Nanobody design against a bacterial DUF2442 domain-containing protein

The nanobody covers a patch of strands and loops on a bacterial DUF2442 domain-containing protein. The patch combines an exposed strand edge, whose backbone is available for hydrogen bonding, with a cluster of hydrophobic side chains and a partly polar rim. All structures here are computed, and every outcome comes from comparing predicted interfaces, with nothing measured.

Target sequence: MREQAAAETDLAIGLTPCPPPVVAVCAVRPGVLEVRFADGLSGEVEIQPSHLTGVFASLKDAAVFAQVRVEDGAVTWPNGVDLAPDAMYEALAREGRWVLA

Starting nanobody: EVQLVESGGGLVQPGRSLTLSCAASGFTVEENEVGWYRQAPGKQRELVAAIAGGLTATADSVKGRFTISRDNAKNSIYLQMNSLRPEDTALYYCAALLKSNGRWYWGQGTQVTVSS

This is the structural model for those sequences.
């Protein structure tokens, strides 16, 4: 079996432009964001509470969570937390939402 | 038994790069919070970068220069350190916070020294 899956993944990445930048984000409810990319793709991102521990625990605080913003085309919080834009775009494009479980 | 084993530290000149590695056993890096911390002599241990799921956190002092990554197949995490400065000199620890028991686990540390 040749490495068709790896080649197809590489080809898809190479033929598909890098994801557009994020242009808008807002906190819509605890642990949930609405995100829009420059090409118009949008959807919800849900961060399950099980990931909001340790370094990330402050995002359980609704006031902290609401400070989310776009910086350099990426979703970020002032405390230095970021979301992975490539994974987010792929999930939204495929499923209309991204659940970080 | 939970273990974290760091490697990749060393003596480097300012402006150069290093990659630190941390091999984990006894838990999966994919399902837990893992990260890099550092401690310089006479200073408190501080966060460098952490990853949990699709979230990352990076300390302001290293943002844009250091990048954490995770390889779930090798059960490992990495710290790519670019544009190193003398103030990055420290003992670098790999650490994990396990969901199963809420406890922190730490490696032995690997020394990074940045000196001209």

Numbering runs sequentially along each chain and follows no antibody scheme. In the starting model, the binder's CDR2 lies along the strand edge, with Gly54, Thr56 and Thr58 making backbone hydrogen bonds to target Ala84, Asp82 and Gly80, respectively. CDR1, CDR3 and the framework meet the target stretch from Ser50 to Phe56. Substitutions are always in the binder, and each mutant is compared with its parent, the best design up to that point.

E33Y+T56I changes CDR1 Glu33, which hydrogen-bonds to target Thr53 and the Val55 backbone, and CDR2 Thr56, which pairs with target Asp82. The mutant is predicted to bind worse. Tyr33 lies against the same target loop but loses the Thr53 bond. The backbone bond to target Gly80 also goes, as does a salt bridge from binder Lys63 to target Asp82. The added packing probably does not repay these polar losses.

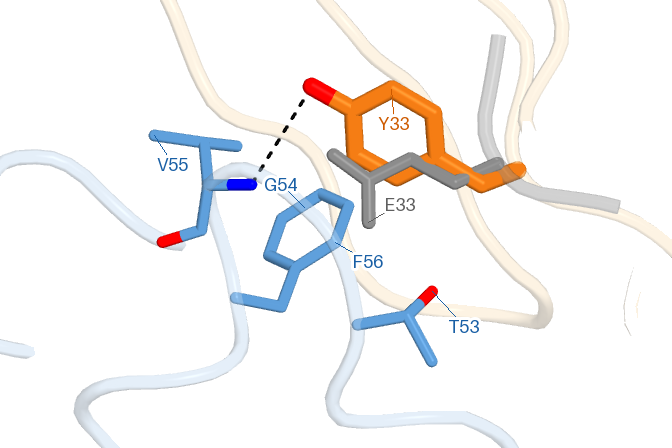
E33Y beside target Thr53, Gly54, Val55 and Phe56, with the old side chain gray, the new one orange and target residues blue. Throughout, dashed lines are the polar contacts of just the one model drawn; the discussion ignores those that don't recur across predictions.

A52L+T56D replaces CDR2 Ala52, which rests on target Phe56, and Thr56, opposite target Asp82. The predicted loss is large, and the binder cannot be placed reliably. Leucine may crowd the phenylalanine, or the new aspartate may repel target Asp82, but the two effects cannot be separated.

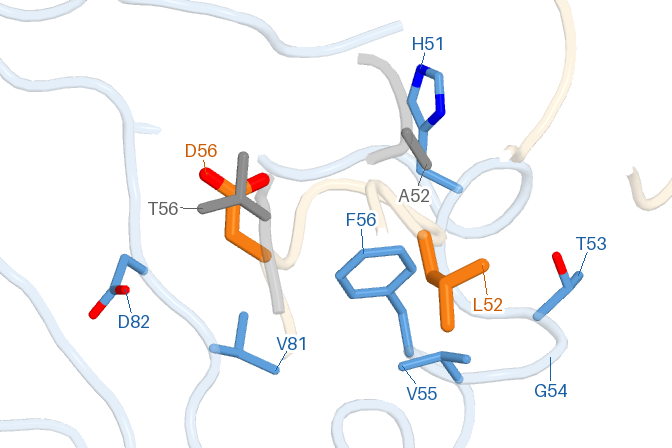
A52L+T56D laid onto the parent's pose, near target His51, Phe56 and Asp82.

G53E+G54D puts acids in place of two CDR2 glycines: Gly53 grazes target His51, and Gly54 bonds to the target Ala84 backbone. The score is essentially unchanged, and the parent stays. Glu53 now meets target His51, while Asp54 keeps the backbone bond and reaches target Trp98. Binder Lys99 no longer rests against target Ser50. The cost of partly burying two charges may cancel the added contact.

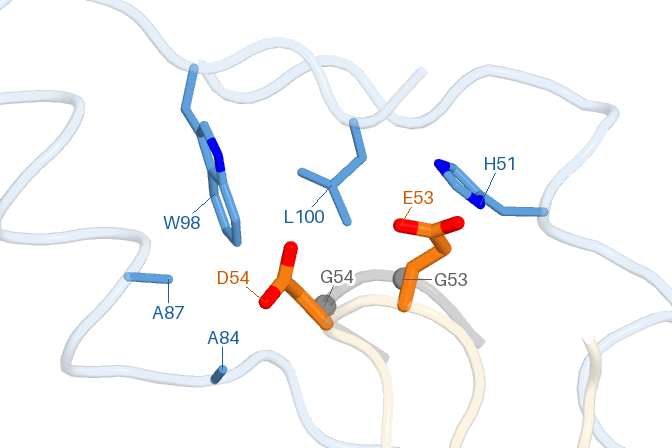
G53E+G54D with target His51, Ala84, Trp98 and Leu100.

A52T+A57R enlarges two CDR2 alanines that touch target Phe56, with Ala57 also touching target Val81. This mutant is predicted to bind better and becomes the parent. Thr52 keeps its packing and adds a hydrogen bond to target His51. Arg57 stretches across target Val55, Phe56, Gly80 and Val81 and bonds to the backbones of Val55 and Asn79. Framework Tyr37 also reaches target Val55, while binder Ala50 lets go of it. Arginine plausibly suits this spot because its stem covers nonpolar surface while its tip donates hydrogen bonds, though either substitution could supply the gain.

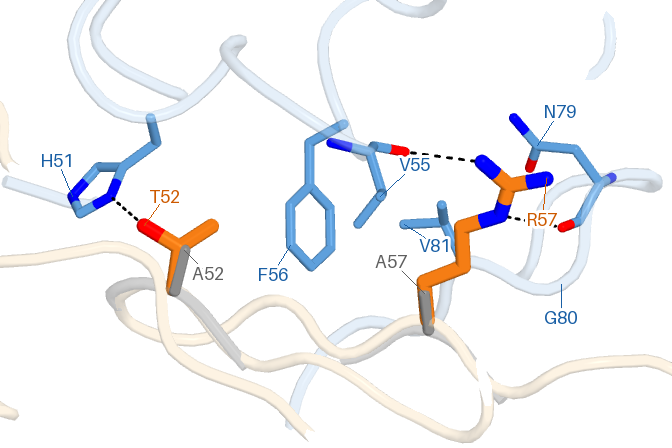
A52T+A57R with target His51, Val55, Phe56, Asn79 and Val81.

G54W+R57Y places aromatic rings at binder Gly54, paired with target Ala84, and Arg57, which bridges the target Val55 and Asn79 backbones. The result is inferior by the score. Trp54 gains contact with target Ala87, Trp98 and Leu100, but Tyr57 makes neither of arginine's hydrogen bonds and leaves target Val81. Those losses, or strain from replacing the glycine, may outweigh the new hydrophobic contact.

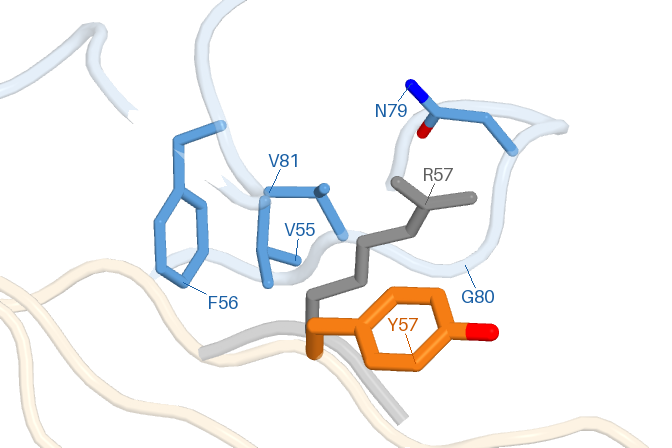
R57Y with target Val55, Phe56, Asn79, Gly80 and Val81.

A50L+I51M alters the start of CDR2, where Ala50 sits against target Phe56 and Ile51 only brushes it. The mutant is predicted to bind much worse. Leu50 touches both target Val55 and Phe56, and Met51 remains peripheral. However, target Val55 loses its contacts with binder Tyr37 and Leu47 and its hydrogen bond from Arg57. The larger residue at position 50 probably wedges the target loop away from the framework.

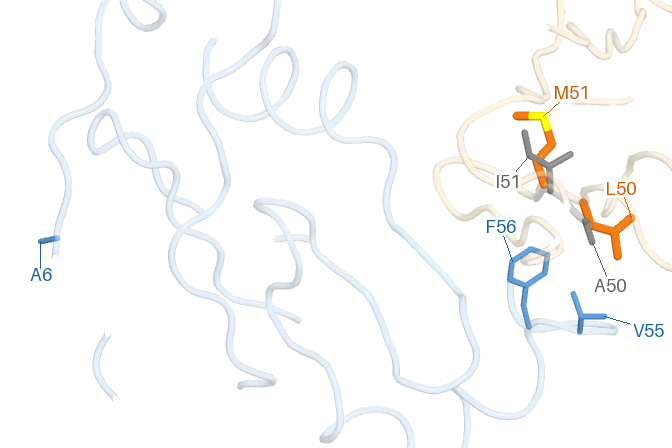
A50L+I51M with target Ala6, Val55 and Phe56.

T52S+L97T trims binder Thr52, which contacts target His51 and Phe56, and CDR3 Leu97, which leans on target Thr53. Predicted binding is about the same, so neither substitution is kept. Ser52 retains both contacts and adds a bond to the target His51 backbone, while Thr97 hardly reaches the target. A small hydroxyl residue seems adequate at position 52, although a gain there could mask a loss in CDR3.

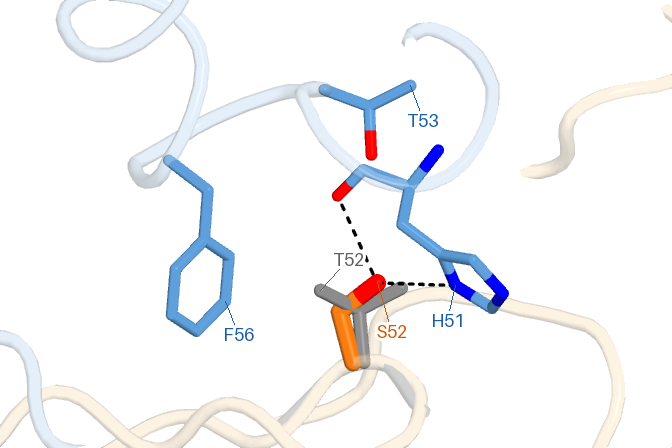
T52S with target His51, Thr53 and Phe56.

G53A+G54V adds nonpolar side chains to the glycines next to target His51 and Ala84. This gives a predicted loss. Val54 keeps the backbone bond and meets target Leu83, Trp98 and Leu100, but Ala53 finds no stable partner. Binder Thr52 loses its bond to target His51, and binder Leu55 withdraws from target Ile47 and Leu100. The added bulk appears to shift the turn and unseat its neighbours.

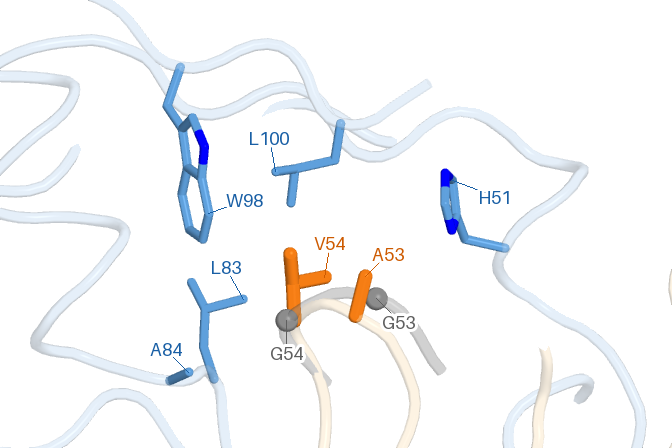
G53A+G54V with target His51, Leu83, Trp98 and Leu100.

L55R+T56R changes binder Leu55, nestled among target Ile47, Phe56, Val81, Leu83 and Leu100, together with Thr56, the backbone partner of target Asp82. The mutant is far inferior by the score, and no dependable binding geometry emerges. Burying a charge in the hydrophobic cluster is the likeliest cause, though the second arginine may contribute.

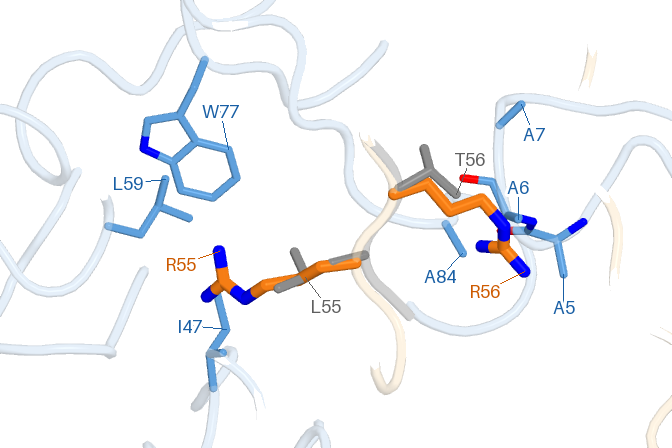
L55R+T56R laid onto the parent's pose, near target Ile47, Leu59, Trp77 and Ala84.

I51Y+T56H replaces binder Ile51, at the fringe of target Phe56, and Thr56, which holds target Asp82 through the backbone. The result is a predicted gain, and both substitutions pass into the new parent. His56 preserves the strand pairing and adds packing against target Ala84, while Tyr51 stays marginal. The bond to target His51 now comes from the binder's Gly53 backbone instead of Thr52. Binder Leu55 loses contact with target Val81, and Lys63 loses a bond to target Gly80. Histidine's packing may help, or tyrosine may reposition the loop, but the contacts do not settle which.

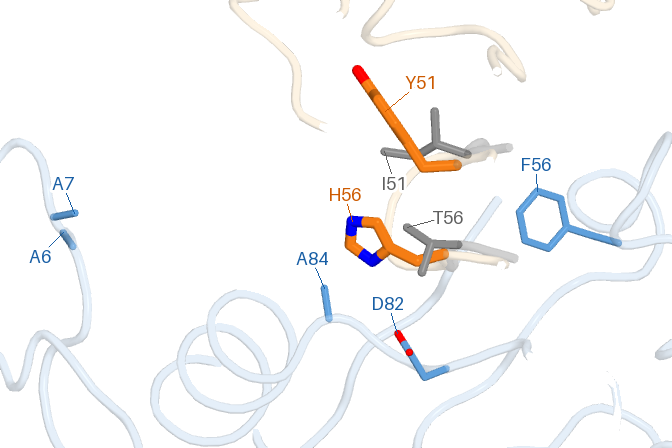
I51Y+T56H with target Phe56, Asp82 and Ala84.

G54L+L55W enlarges binder Gly54, opposite target Ala84, and Leu55, which sits among target Ile47, Phe56, Leu83 and Leu100. Predicted binding is much worse, and the binder's position becomes uncertain. Hydrophobicity alone seems insufficient here: tryptophan may overfill the space that leucine occupies, especially with a bulky neighbour.

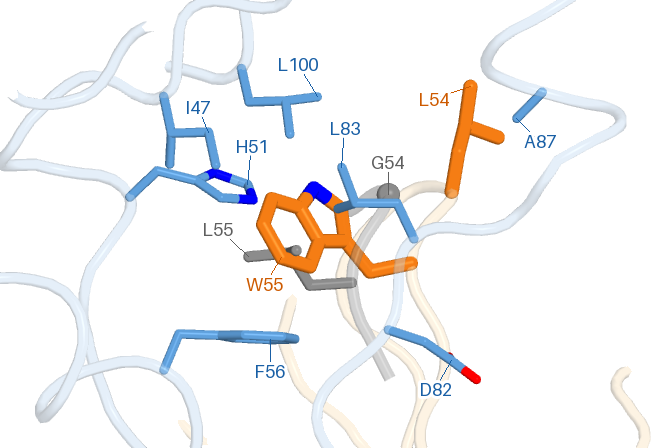
G54L+L55W with target Ile47, Phe56, Leu83 and Leu100.

R57H+T58Y changes binder Arg57, bonded to the target Val55 and Asn79 backbones, and Thr58, paired with target Gly80. By the score, the mutant is inferior. His57 covers the same residues and bonds to target Asn79 and Gly80, but no longer to Val55. Tyr58 loses its backbone pairing, and binder Tyr37 leaves target Val55. Fraying at this end of the paired strand may account for the loss.

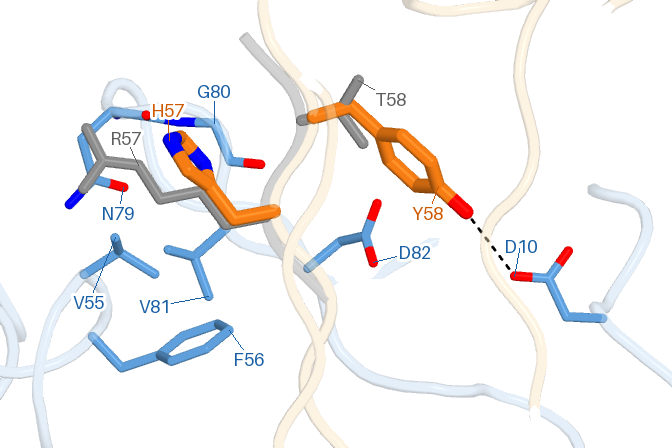
R57H+T58Y with target Val55, Phe56, Asn79 and Gly80.

H56T+R57L restores threonine where His56 touches target Asp82 and Ala84, and puts leucine where Arg57 spans target Val55, Phe56 and Asn79 to Val81. The mutant scores about level with the parent, which is retained. Leu57 keeps arginine's packing without its hydrogen bonds. Position 56 stops packing against target Ala84 and the backbone bond to target Gly80 goes, but binder Lys63 regains its salt bridge and Leu55 again reaches target Val81. This suggests that nonpolar coverage is much of what position 57 provides, although the recovered contacts may be compensating.

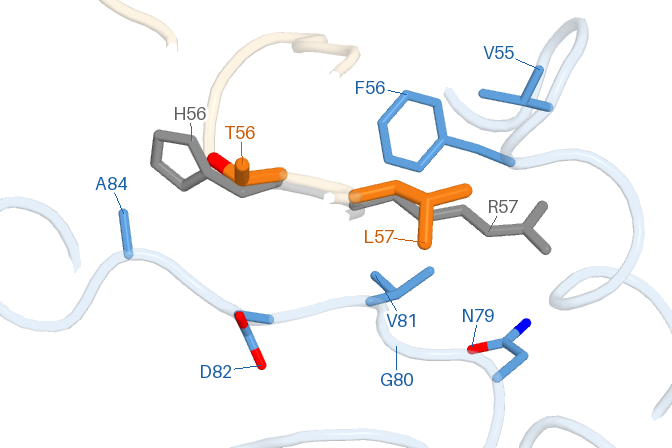
H56T+R57L with target Val55, Phe56, Val81, Asp82 and Ala84.

G54V+H56I introduces beta-branched residues at binder Gly54 and His56, the backbone partners of target Ala84 and Asp82. A large predicted loss follows, with no trustworthy model of the complex. Branching on both sides of binder Leu55 might distort the turn that presents it, but there are no contacts to confirm this.

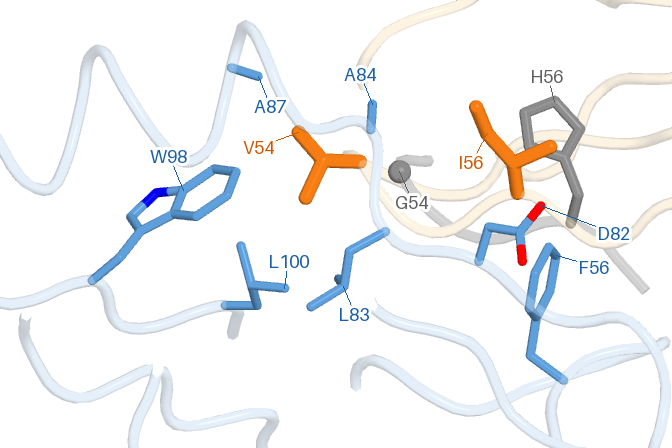
G54V+H56I with target Asp82, Leu83, Ala84 and Trp98.

A50W+G53Q replaces binder Ala50, against target Phe56, and Gly53, whose backbone bonds to target His51. The mutant is predicted to bind worse. Gln53 keeps that bond, and binder His56 gains one to target Asp82. Trp50 contacts target Val55 and Phe56, but framework Tyr37 and Leu47 both lose Val55, and binder Leu55 loses target Leu100. As with leucine, bulk at position 50 seems to displace existing packing.

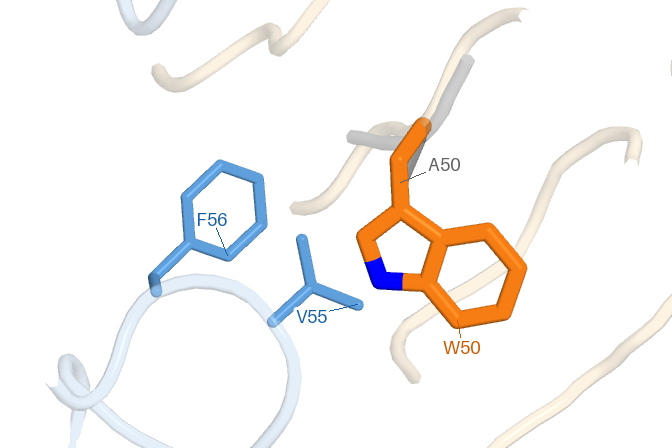
A50W with target Val55 and Phe56.

L55T+H56K shortens binder Leu55 within the target's hydrophobic cluster and swaps His56, beside target Asp82 and Ala84, for lysine. The score is far inferior, and the binder finds no well-defined placement. Threonine is probably too small and polar to stand in for leucine, and any attraction between lysine and target Asp82 fails to rescue the pair.

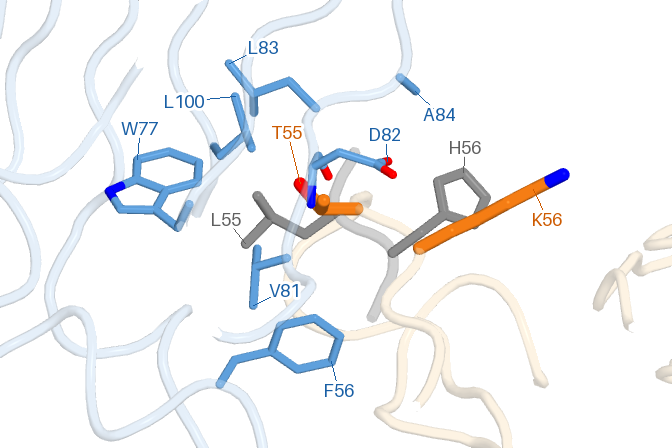
L55T+H56K laid onto the parent's pose, near target Phe56, Asp82, Leu83 and Leu100.

G53A+G54A adds a methyl group to each of the glycines that bond to target His51 and Ala84. The outcome is a predicted loss. Ala54 keeps its backbone bond and touches target Trp98 and Leu100. Ala53 loses the bond to target His51, which binder Thr52 picks up, and binder Leu55 trades target Leu100 for His51 and Val81. Even small side chains seem able to rearrange this turn, perhaps because glycine adopts its backbone angles more easily.

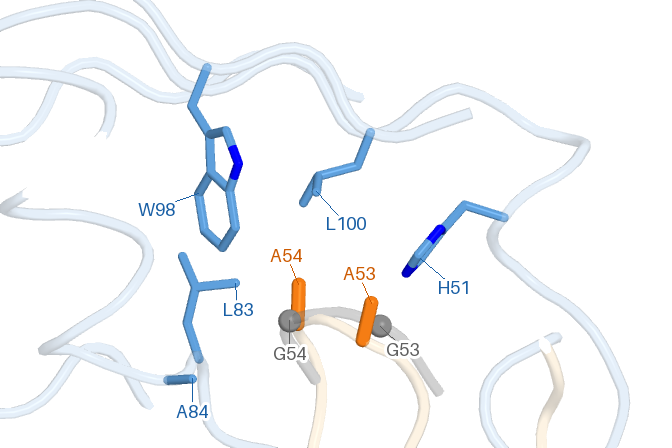
G53A+G54A with target His51, Ala84, Trp98 and Leu100.

A50W+K99M changes binder Ala50, next to target Phe56, and CDR3 Lys99, which hydrogen-bonds to target His51. The mutant is predicted to bind much worse, and its orientation on the target is unresolved. Methionine cannot donate lysine's hydrogen bond, which may compound crowding by Trp50. The earlier A50W mutant has a different second substitution, so the comparison does not isolate Lys99.

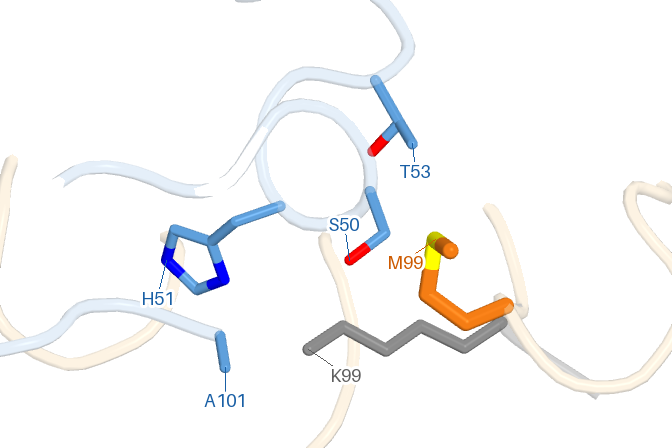
K99M laid onto the parent's pose, near target Ser50, His51, Thr53 and Ala101.

The best design overall carries I51Y+A52T+T56H+A57R. It is predicted to bind far better than the starting nanobody, and its interface is modelled with confidence.

Final nanobody: EVQLVESGGGLVQPGRSLTLSCAASGFTVEENEVGWYRQAPGKQRELVAAYTGGLHRTADSVKGRFTISRDNAKNSIYLQMNSLRPEDTALYYCAALLKSNGRWYWGQGTQVTVSS

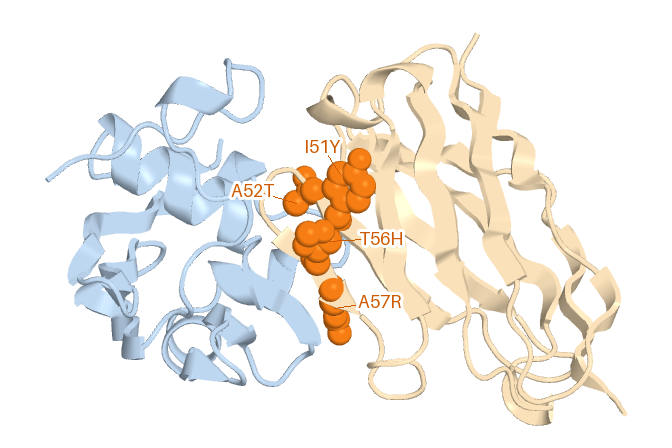
The whole final complex, with the target pale blue, the binder pale orange and the side chains that differ from the start as orange spheres.

The predictions favor a binder whose CDR2 pairs with the target's strand edge through the backbones of positions 54, 56 and 58, while its side chains cover the hydrophobic surface around target Phe56. Since the substitutions come in pairs, preferences at single positions are inferences. Binder position 55 appears to need leucine, as every mutant with a charged, larger or smaller residue there suffers a large predicted loss. Position 57 favors a side chain with a long nonpolar stretch, either arginine with its bonds to the target backbone or, in one combination, leucine. Position 52 accepts a small hydroxyl residue, and His56 is favored in company with Tyr51.

Around this core, the predictions favor keeping binder Ala50 small so that Tyr37 and Leu47 can reach target Val55, and retaining Glu33 and Lys99 as polar partners for target Thr53 and His51. Glycines remain the safest choice at binder positions 53 and 54, although an acidic pair is tolerated. The changes to avoid are bulk at position 50, nonpolar side chains at 54, replacement of Leu55, and new packing that displaces the contacts already holding the loop in place.